Designing a nanobody against a PepSY domain-containing protein

The target is a PepSY domain-containing protein from Alphaproteobacteria, and the sequence used may be just one domain of it.

Target sequence: MSTAVFGLFSSFGGLVANAQTSDVEDVKNLLAAQVRDQGHTCDEPQSATKEENLSKPDEEVWDLECEDATYRVKLVPDMAAEIEKIE

The site combines a helical stretch, a strand residue and several loops, mixing hydrophobic side chains with many acidic ones. The binder is a nanobody with three variable loops, CDR1 to CDR3, numbered sequentially rather than by an antibody scheme.

Starting sequence: QVQLQESGGGLVQPGGSLRLSCIASGRTDSTRIMGWFRQVPGKERTFVSGIIWNSGSAYYVNSVKGRFTISRDRAKNTVYLQMNSLKPEDTAVYYCAAARFSGLKIYWGQGTQVTVSS

A model of the two together, with the target as the first chain:
């Protein structure tokens, strides 16, 4: 980290932010793949938001925003997701 | 728990090809999707490609469509990423990922460096 001045331009804060942000952004594209596999469109995934109020242990609910619609995805252990289009 | 081991990265000229492999071990029966992400230093990790384990359906980010092909070998618990027509913009650390949809857990490999440079 201290070997070169240009190395210090690579912000440590960027790497930390990438790790935290990556969890949400990583989820977005994987949810989109699952939604498409189950027969929905989801043209361009924009964001994914966990709905804490609707989620239970082992049955998390996520809202996946795609360009065409928003999909509510209920993740059930070892089963196909329950998907509702709510656009 | 799922453990992932990537291989196949390296240095290649623009227009060249590489094939990445990712071997999965441990409990994989809850895994629904495997895929590849990539990260350039100082930027967020971004999705490249994913494959639904059971159906074999493949998905790609637009920037790699027609150039990259994801596939899997269920007998070997392995996913592959064939990367053709490589561009300098494809330079990144490539991470194998496996998603378990009970509690939405993503398992990550160590990463393998791909460098596209003349």
């Amino acid at each position: 980290m201290s070997t070169a001045v240009f190395g210090l331009f690579s912000s440590f804060g960027g790497l930390v932010a990438n790790a935290q942000t990556s969890d949400v952004e990583d989820v977005k594209n994987l949810l989109a793949a699952q939604v498409r596999d189950q027969g929905h469109t989801c043209d361009e995934p924009q964001s994914a938001t966990k709905e804490e109020n609707l989620s239970k242990p082992d049955e998390e609910v996520w809202d996946l925003e795609c360009e065409d619609a928003t999909y509510r995805v209920k993740l059930v252990p070892d089963m196909a997701a329950e998907i509702e289009k709510i656009e | 728990q799922v453990q992932l081991q990537e291989s196949g990265g390296g240095l290649v000229q623009p227009g060249g090809s590489l094939r990445l492999s990712c071997i999965a071990s441990g409990r994989t029966d809850s895994t629904r999707i495997m895929g590849w992400f990539r990260q350039v230093p100082g930027k967020e990790r971004t999705f490249v490609s994913g494959i639904i384990w059971n159906s074999g359906s493949a998905y790609y980010v637009n920037s790699v469509k027609g150039r990259f092909t994801i596939s899997r070998d269920r007998a070997k618990n392995t996913v592959y990423l064939q990367m053709n027509s490589l561009k300098p913009e494809d330079t990144a650390v490539y991470y194998c990922a496996a998603a378990r949809f009970s509690g939405l857990k993503i398992y990550w490999g160590q990463g393998t460096q791909v460098t596209v440079s003349s």

Every structure and every change in binding here is computed, not measured. Each step mutates the incumbent, the best nanobody so far.

Step 1 changes Ser55 to His in CDR2 and Ile106 to Ser in CDR3. The starting design has no reliable pose, so neither residue has known contacts. Does the pair improve predicted recognition of the target?

Result: No, recognition worsens. The variant also lacks a dependable pose, leaving no contacts to explain the decline.

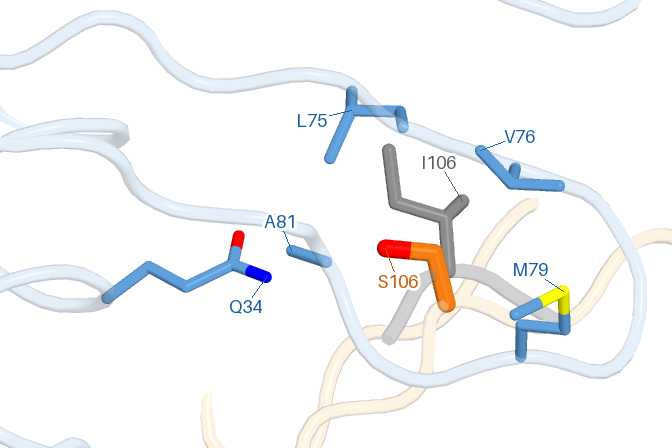
Ile106 to Ser near target Gln34, Leu75 and Met79, with the old binder laid onto the new pose, the old side chain gray, the new one orange and target residues blue. These views use one predicted model apiece and draw its polar contacts as dashes; only those that persist from model to model count as bonds in the text.

Step 2 changes Arg32 to Met in CDR1 and Ile52 to Arg in CDR2, neither with established contacts. After these mutations, does predicted binding go down?

Result: Yes, it goes down. Placement stays uncertain, and the two effects cannot be separated.

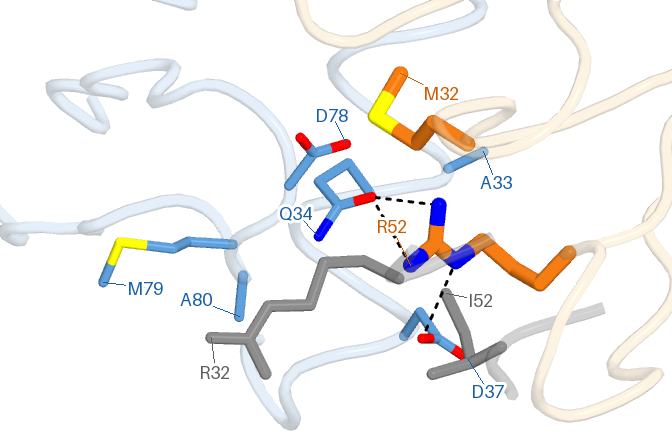
Ile52 to Arg and Arg32 to Met, with target Ala33, Asp37, Asp78 and Met79.

Step 3 changes only Ile52 to Leu, its partners still unknown. Is predicted binding lost?

Result: Yes, it declines. Leucine differs only in its branching, and without a trustworthy pose the cause is unclear.

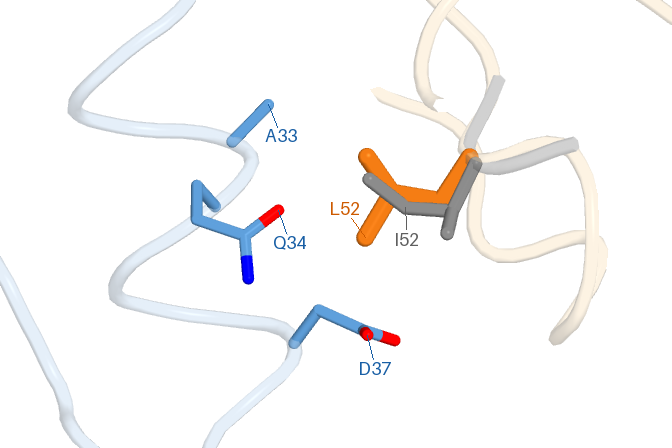
Ile52 to Leu, with target Ala33, Gln34 and Asp37.

Step 4 changes Phe101 to Trp in CDR3, another position without defined contacts. Does this confer better modelled recognition?

Result: Yes, recognition improves greatly, and Trp101 is carried forward. A confident pose appears, with Trp101 against the target's Leu30, Leu31, Gln34 and Leu75, and hydrogen bonded to Gln34. The larger ring probably covers the leucines better, and it offers an NH donor that phenylalanine lacks.

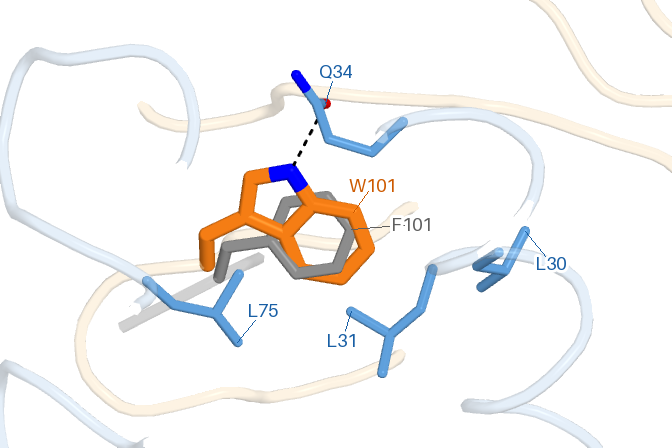
Phe101 to Trp, with target Leu30, Leu31, Gln34 and Leu75 and the old binder laid onto the new pose.

Step 5 combines Ile52 to Leu with Gly103 to Ala in CDR3. Ile52 rests on the target's Ala33 and Asp37, while Gly103 grazes its Pro57, Asp58 and Glu60. Does predicted binding go down?

Result: Yes, it falls sharply, and the pose becomes unreliable. Leu52 was unfavorable alone earlier, but either mutation could be responsible here.

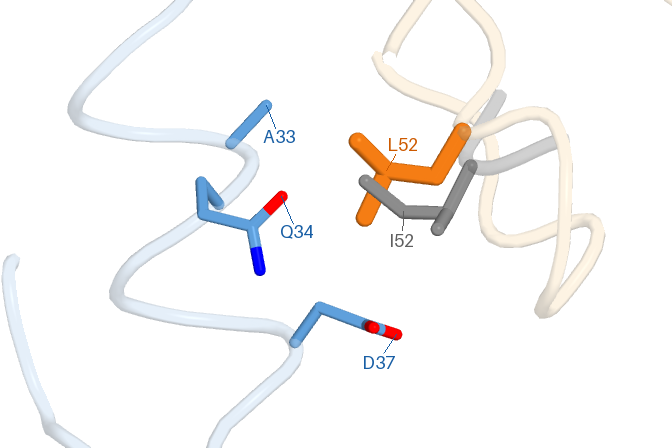
Ile52 to Leu, with target Ala33, Gln34 and Asp37.

Step 6 changes Gly103 to Ser, at the same lightly touched target loop. Is modelled binding lost?

Result: Yes, it declines steeply. Ser103 meets the target's Glu60 and the pose shifts. Binder Arg32 gains contacts with target Leu75 and Val76, but Trp101 loses target Leu30, Leu31 and the Gln34 hydrogen bond. Dislodging the tryptophan seems to cost more than the new contacts repay.

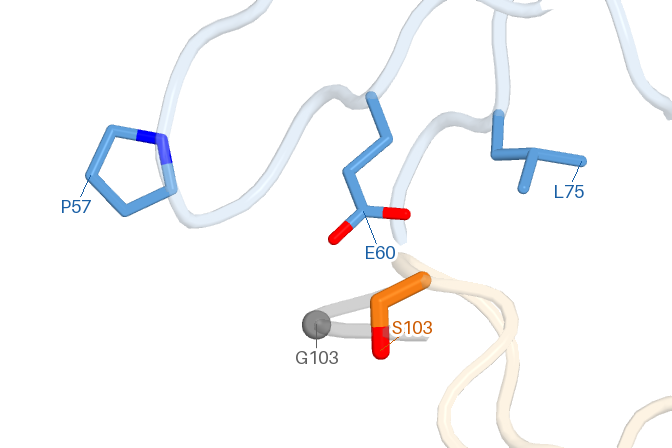
Gly103 to Ser, with target Pro57, Glu60 and Leu75.

Step 7 changes Ser57 to Arg in CDR2, where the serine hydrogen bonds to the target's Asp37. Does predicted recognition improve?

Result: No, it worsens greatly, and no dependable pose remains. Although arginine complements aspartate in charge, it may be too long for this spot, and the target's nearby Arg36 could repel it.

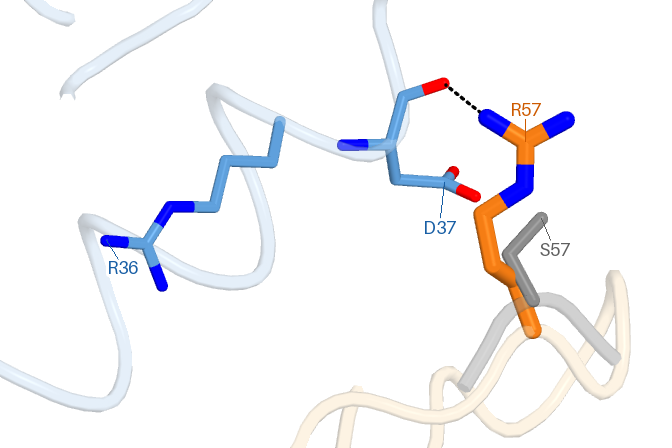
Ser57 to Arg, with target Arg36 and Asp37.

Step 8 changes Tyr59 to Leu in CDR2 and Ser102 to Gln in CDR3. Tyr59 lies against the target's Ala33, Arg36 and Asp37, hydrogen bonding to the Asp37 backbone. Ser102 touches target Pro77 and bonds to the Asp58 backbone. Does computed binding go down?

Result: Yes, by a wide margin, and the placement becomes uncertain. Losing the flat ring, lengthening residue 102, or both could be the cause.

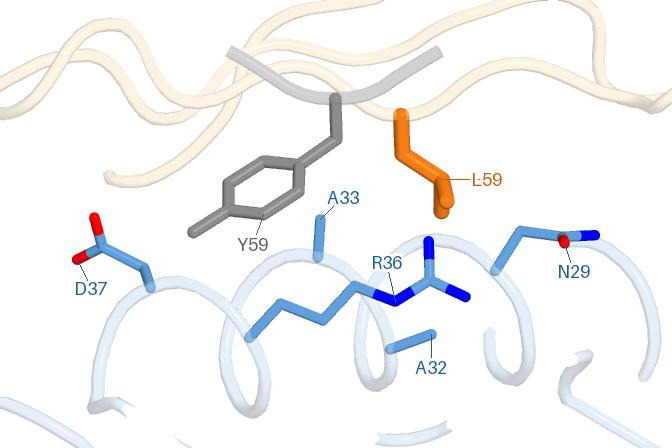
Tyr59 to Leu, with target Ala33, Arg36 and Asp37.

Step 9 changes Arg32 to Tyr, replacing a side chain that leans on the target's Asp78. Is predicted binding lost?

Result: Yes, it drops heavily, with no reliable pose. A flexible, positive side chain plausibly suits this acidic loop better than a rigid ring.

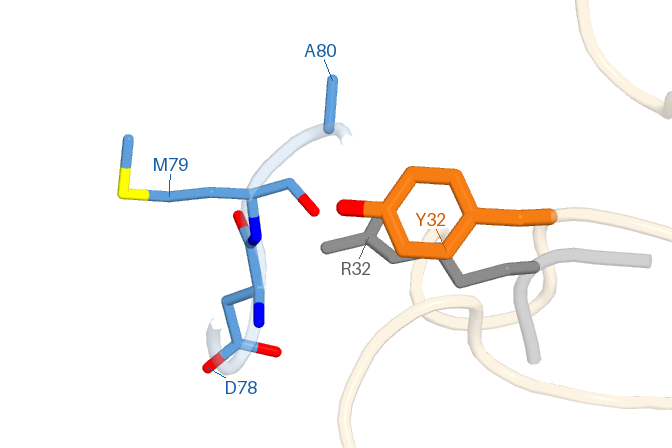
Arg32 to Tyr, with target Asp78, Met79 and Ala80.

Step 10 changes Ile33 to Val in CDR1 and Gly103 to Pro. Ile33 contacts the target's Leu30, and Gly103 skims its Pro57, Asp58 and Glu60. Does modelled recognition improve?

Result: Yes, it improves, and both mutations join the incumbent. Val33 keeps target Leu30, while Pro103 only brushes target Pro57 and Asp58. Binder Ser102 gains target Val76, and binder Leu104 trades target Leu75 for Glu60. Proline may hold CDR3 in a useful shape, though its contribution is not isolated.

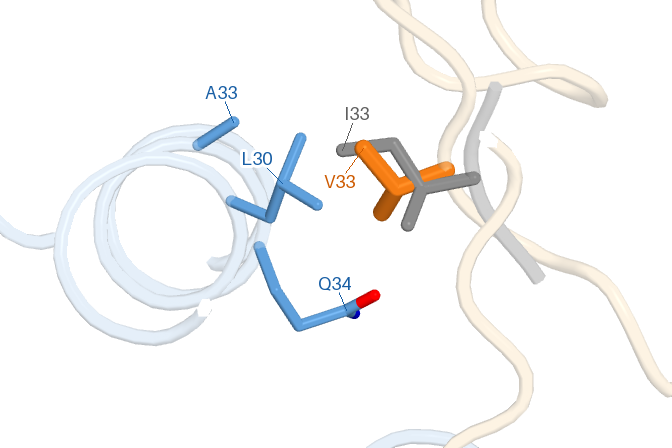
Ile33 to Val, with target Leu30, Ala33 and Gln34.

Step 11 changes Arg32 to Phe and, in CDR3, Leu104 to His. Arg32 now rests on the target's Met79, and Leu104 on its Val27, Glu60 and Trp62. Does predicted binding go down?

Result: Yes, it falls a long way, and the pose is no longer credible. Polar histidine may fit poorly against valine and tryptophan, but the loss of arginine could also matter.

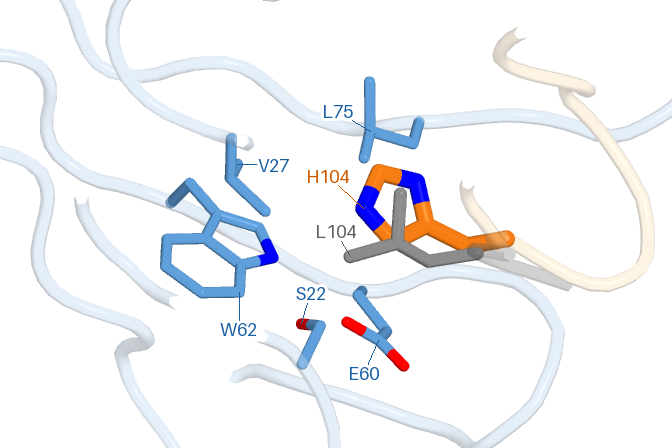
Leu104 to His, with target Val27, Glu60 and Trp62 and the variant laid onto the earlier pose.

Step 12 changes Ser55 to Gly and Trp101 to Phe. Ser55 hydrogen bonds to the target's Asp37, and Trp101 covers its Leu30, Leu31 and Leu75 while bonding to Gln34. Is computed binding lost?

Result: Yes, it declines severely. Gly55 makes no lasting contact, and Phe101 gives up target Leu30 and the Gln34 bond. Step 4 suggests the smaller ring is costly, though the missing serine hydroxyl may add to the loss.

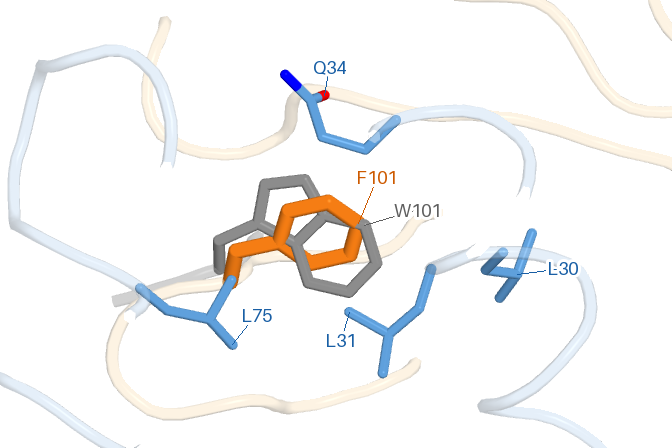
Trp101 to Phe, with target Leu30, Leu31, Gln34 and Leu75.

Step 13 changes Arg32 to Lys and, in CDR3, Ala99 to Leu. Arg32 contacts the target's Met79, and Ala99 just reaches its Leu30. Does predicted recognition improve?

Result: No, it worsens. Lys32 only grazes target Met79. Leu99 settles on target Leu30, while Trp101 loses target Leu30, Leu31 and the Gln34 bond. The leucine may be crowding out the tryptophan, although lysine could share the blame.

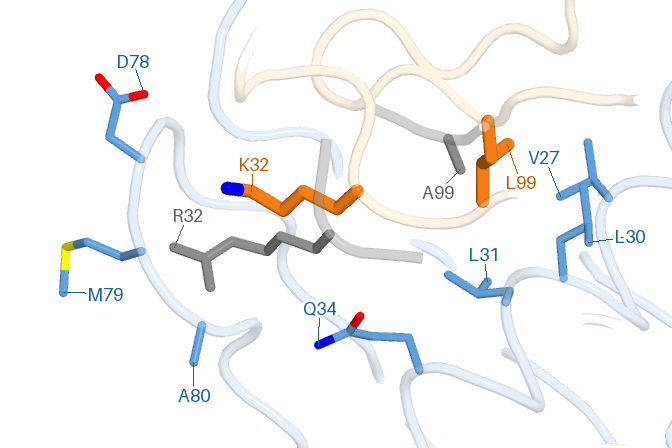
Arg32 to Lys and Ala99 to Leu, with target Leu30, Leu31, Asp78 and Met79.

Step 14 changes Ile52 to Phe and Ser55 to Thr. Ile52 sits on the target's Ala33 and Asp37, and Ser55 bonds to that aspartate. Does modelled binding go down?

Result: Yes, markedly. The pose shifts, leaving Phe52 faintly touching target Ala80 and Ala81, and Thr55 on target Asp78. Binder Ser57 loses its bond to target Asp37, and binder Glu44 approaches the like-charged target Glu25. The added bulk probably cannot fit against the helix.

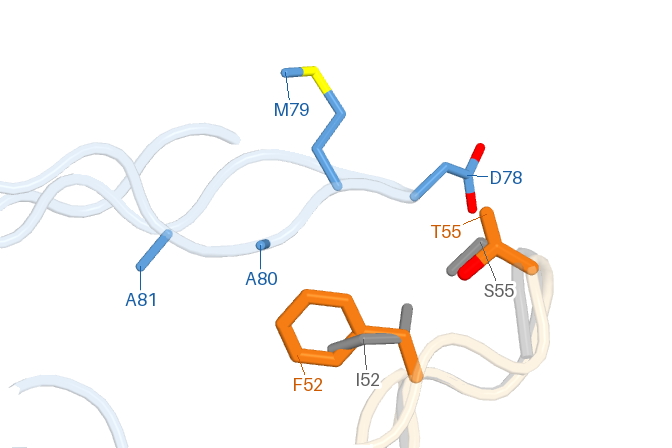
Ile52 to Phe and Ser55 to Thr, with target Asp78, Ala80 and Ala81 and the old binder laid onto the new pose.

Step 15 changes Arg32 to Phe and Tyr59 to Phe. Arg32 touches the target's Met79, while Tyr59 lies on its Ala33 and Arg36 and bonds to the Asp37 backbone. Is predicted binding lost?

Result: Yes, it declines. Phe32 contacts target Asp78 and Met79, and Phe59 keeps its packing without the hydrogen bond. Binder Val33 loses target Leu30. Given step 9, the ring at 32 is the likelier culprit.

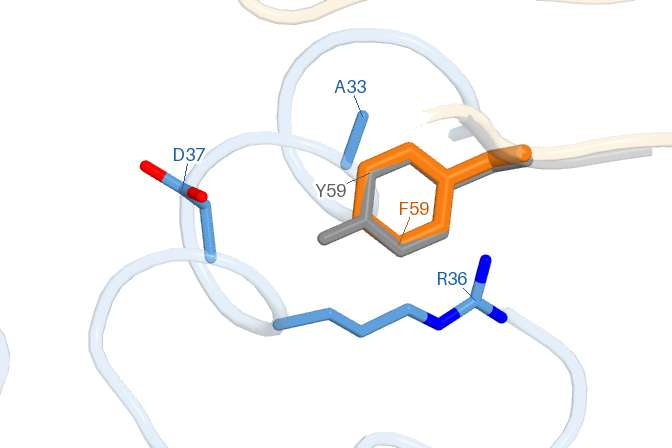
Tyr59 to Phe, with target Ala33, Arg36 and Asp37.

Step 16 changes Ser57 to Pro and Leu104 to Tyr. Ser57 bonds to the target's Asp37, and Leu104 nestles against its Val27, Glu60 and Trp62. Does computed recognition improve?

Result: No, it is far worse, and no convincing pose survives. Proline cannot donate a hydrogen bond and tyrosine may be too large, so either could be at fault.

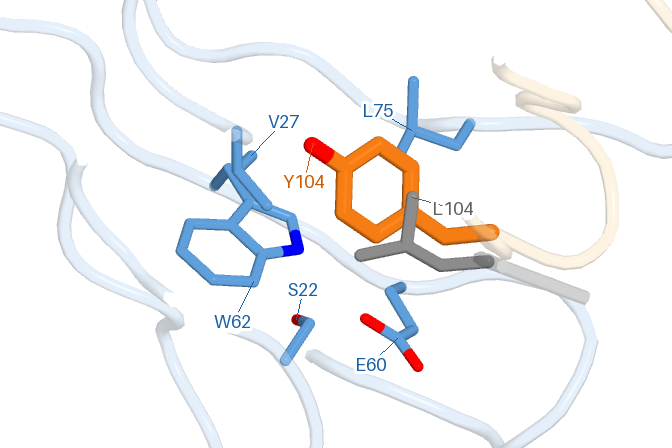
Leu104 to Tyr, with target Val27, Glu60 and Trp62 and the variant laid onto the earlier pose.

Step 17 changes Ile52 to Val, where the isoleucine meets the target's Ala33 and Asp37. Does predicted binding go down?

Result: No, it goes up, and Val52 is kept. It retains both contacts, while binder Leu104 loses target Glu60. The contacts do not explain the gain, but a smaller side chain with the same beta branching may sit more easily against the helix.

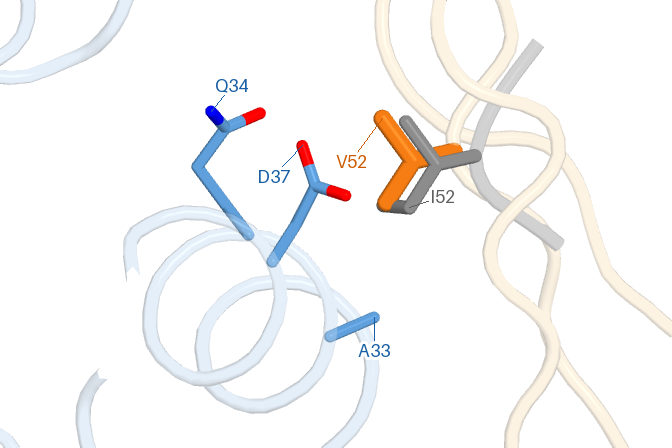
Ile52 to Val, with target Ala33, Gln34 and Asp37.

Step 18 changes Pro103 to Tyr. The proline lightly touches the target's Pro57, Asp58 and Glu60. Is modelled binding lost?

Result: Yes, it declines sharply. Tyr103 presses on target Glu60, and binder Ser102 swaps its hydrogen bond to target Asp58 for a backbone bond to Glu60. Trp101 loses target Leu30 and the Gln34 bond. As with serine, closer contact here seems to pull CDR3 out of position.

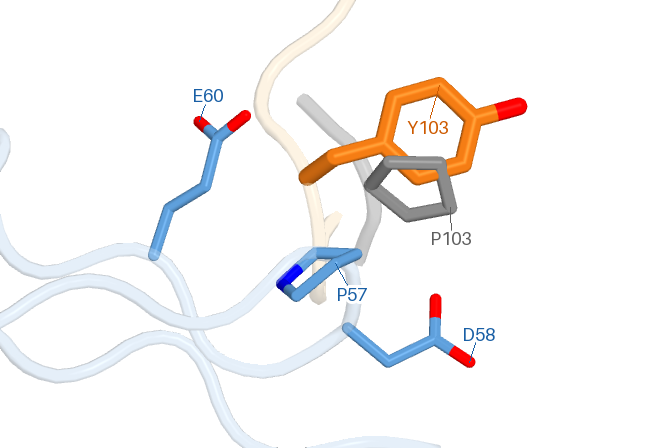
Pro103 to Tyr, with target Pro57, Asp58 and Glu60.

Step 19 changes Tyr59 to Phe and Ser102 to Thr. Tyr59 contacts the target's Ala33 and Arg36 and bonds to the Asp37 backbone. Ser102 contacts target Val76 and Pro77 and bonds to the Asp58 backbone. Does predicted recognition improve?

Result: Yes, it improves, and both mutations are retained. The two hydrogen bonds disappear, but Phe59 keeps its packing, Thr102 adds target Leu75, and binder Asn54 reaches target Met79. Threonine's extra methyl plausibly suits this hydrophobic loop, though neither mutation is tested alone.

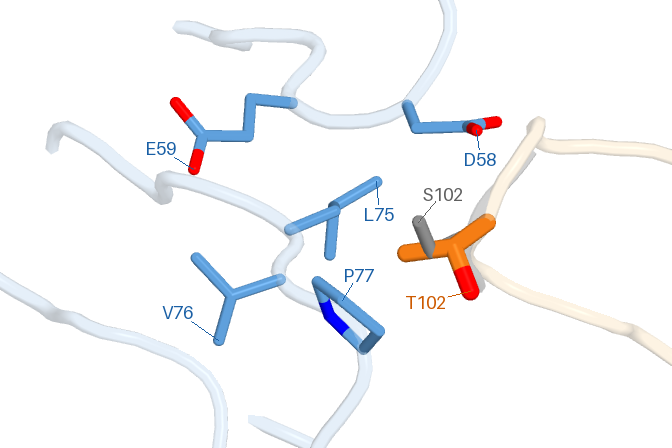
Ser102 to Thr, with target Asp58, Leu75, Val76 and Pro77.

This last incumbent is the best design overall, with a confident modelled interface and far better predicted binding than the start. It carries Ile33 to Val, Ile52 to Val, Tyr59 to Phe, Phe101 to Trp, Ser102 to Thr and Gly103 to Pro.

Final sequence: QVQLQESGGGLVQPGGSLRLSCIASGRTDSTRVMGWFRQVPGKERTFVSGIVWNSGSAFYVNSVKGRFTISRDRAKNTVYLQMNSLKPEDTAVYYCAAARWTPLKIYWGQGTQVTVSS

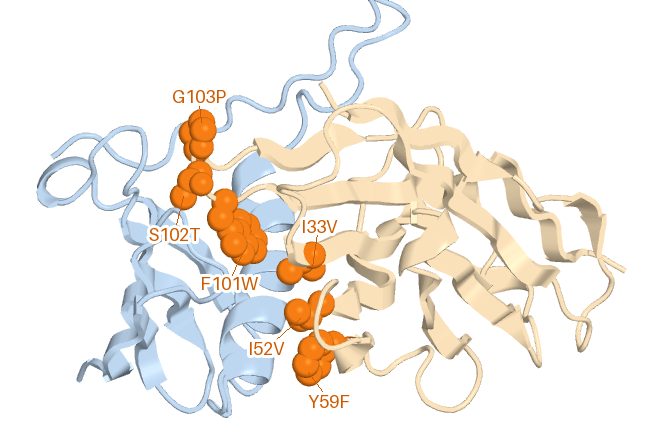
The final complex, with the target pale blue, the binder pale orange and side chains that differ from the start as orange spheres.

The predictions favor, above all, tryptophan at binder position 101, covering the target's Leu30, Leu31 and Leu75 and hydrogen bonding to Gln34. Around it, binder Val33, Thr102, Leu104 and Ile106 supply modestly sized packing against target Val27, Leu30, Trp62 and Leu75 to Pro77. Near the target's Ala33, Arg36 and Asp37, the favored binder residues are a compact valine at 52, an aromatic ring at 59, and serines at 55 and 57 bonding to Asp37. Proline at 103 and arginine at 32 also belong to the best design, although many of these preferences rest on paired mutations.

The nanobody's framework also takes part in the model, though it is never varied. Its Arg45 forms salt bridges with target Asp23 and Asp26, its Phe37, Phe47 and Trp108 lie against the helix, and its Asn62 bonds to target Glu44.

The predictions disfavor bulk at binder positions 52 and 57, rings at 32, serine or tyrosine at 103, and, less certainly, large polar rings at 104. New contacts consistently fail to pay when they come at the expense of the tryptophan's hold on the target's Leu30 and Gln34.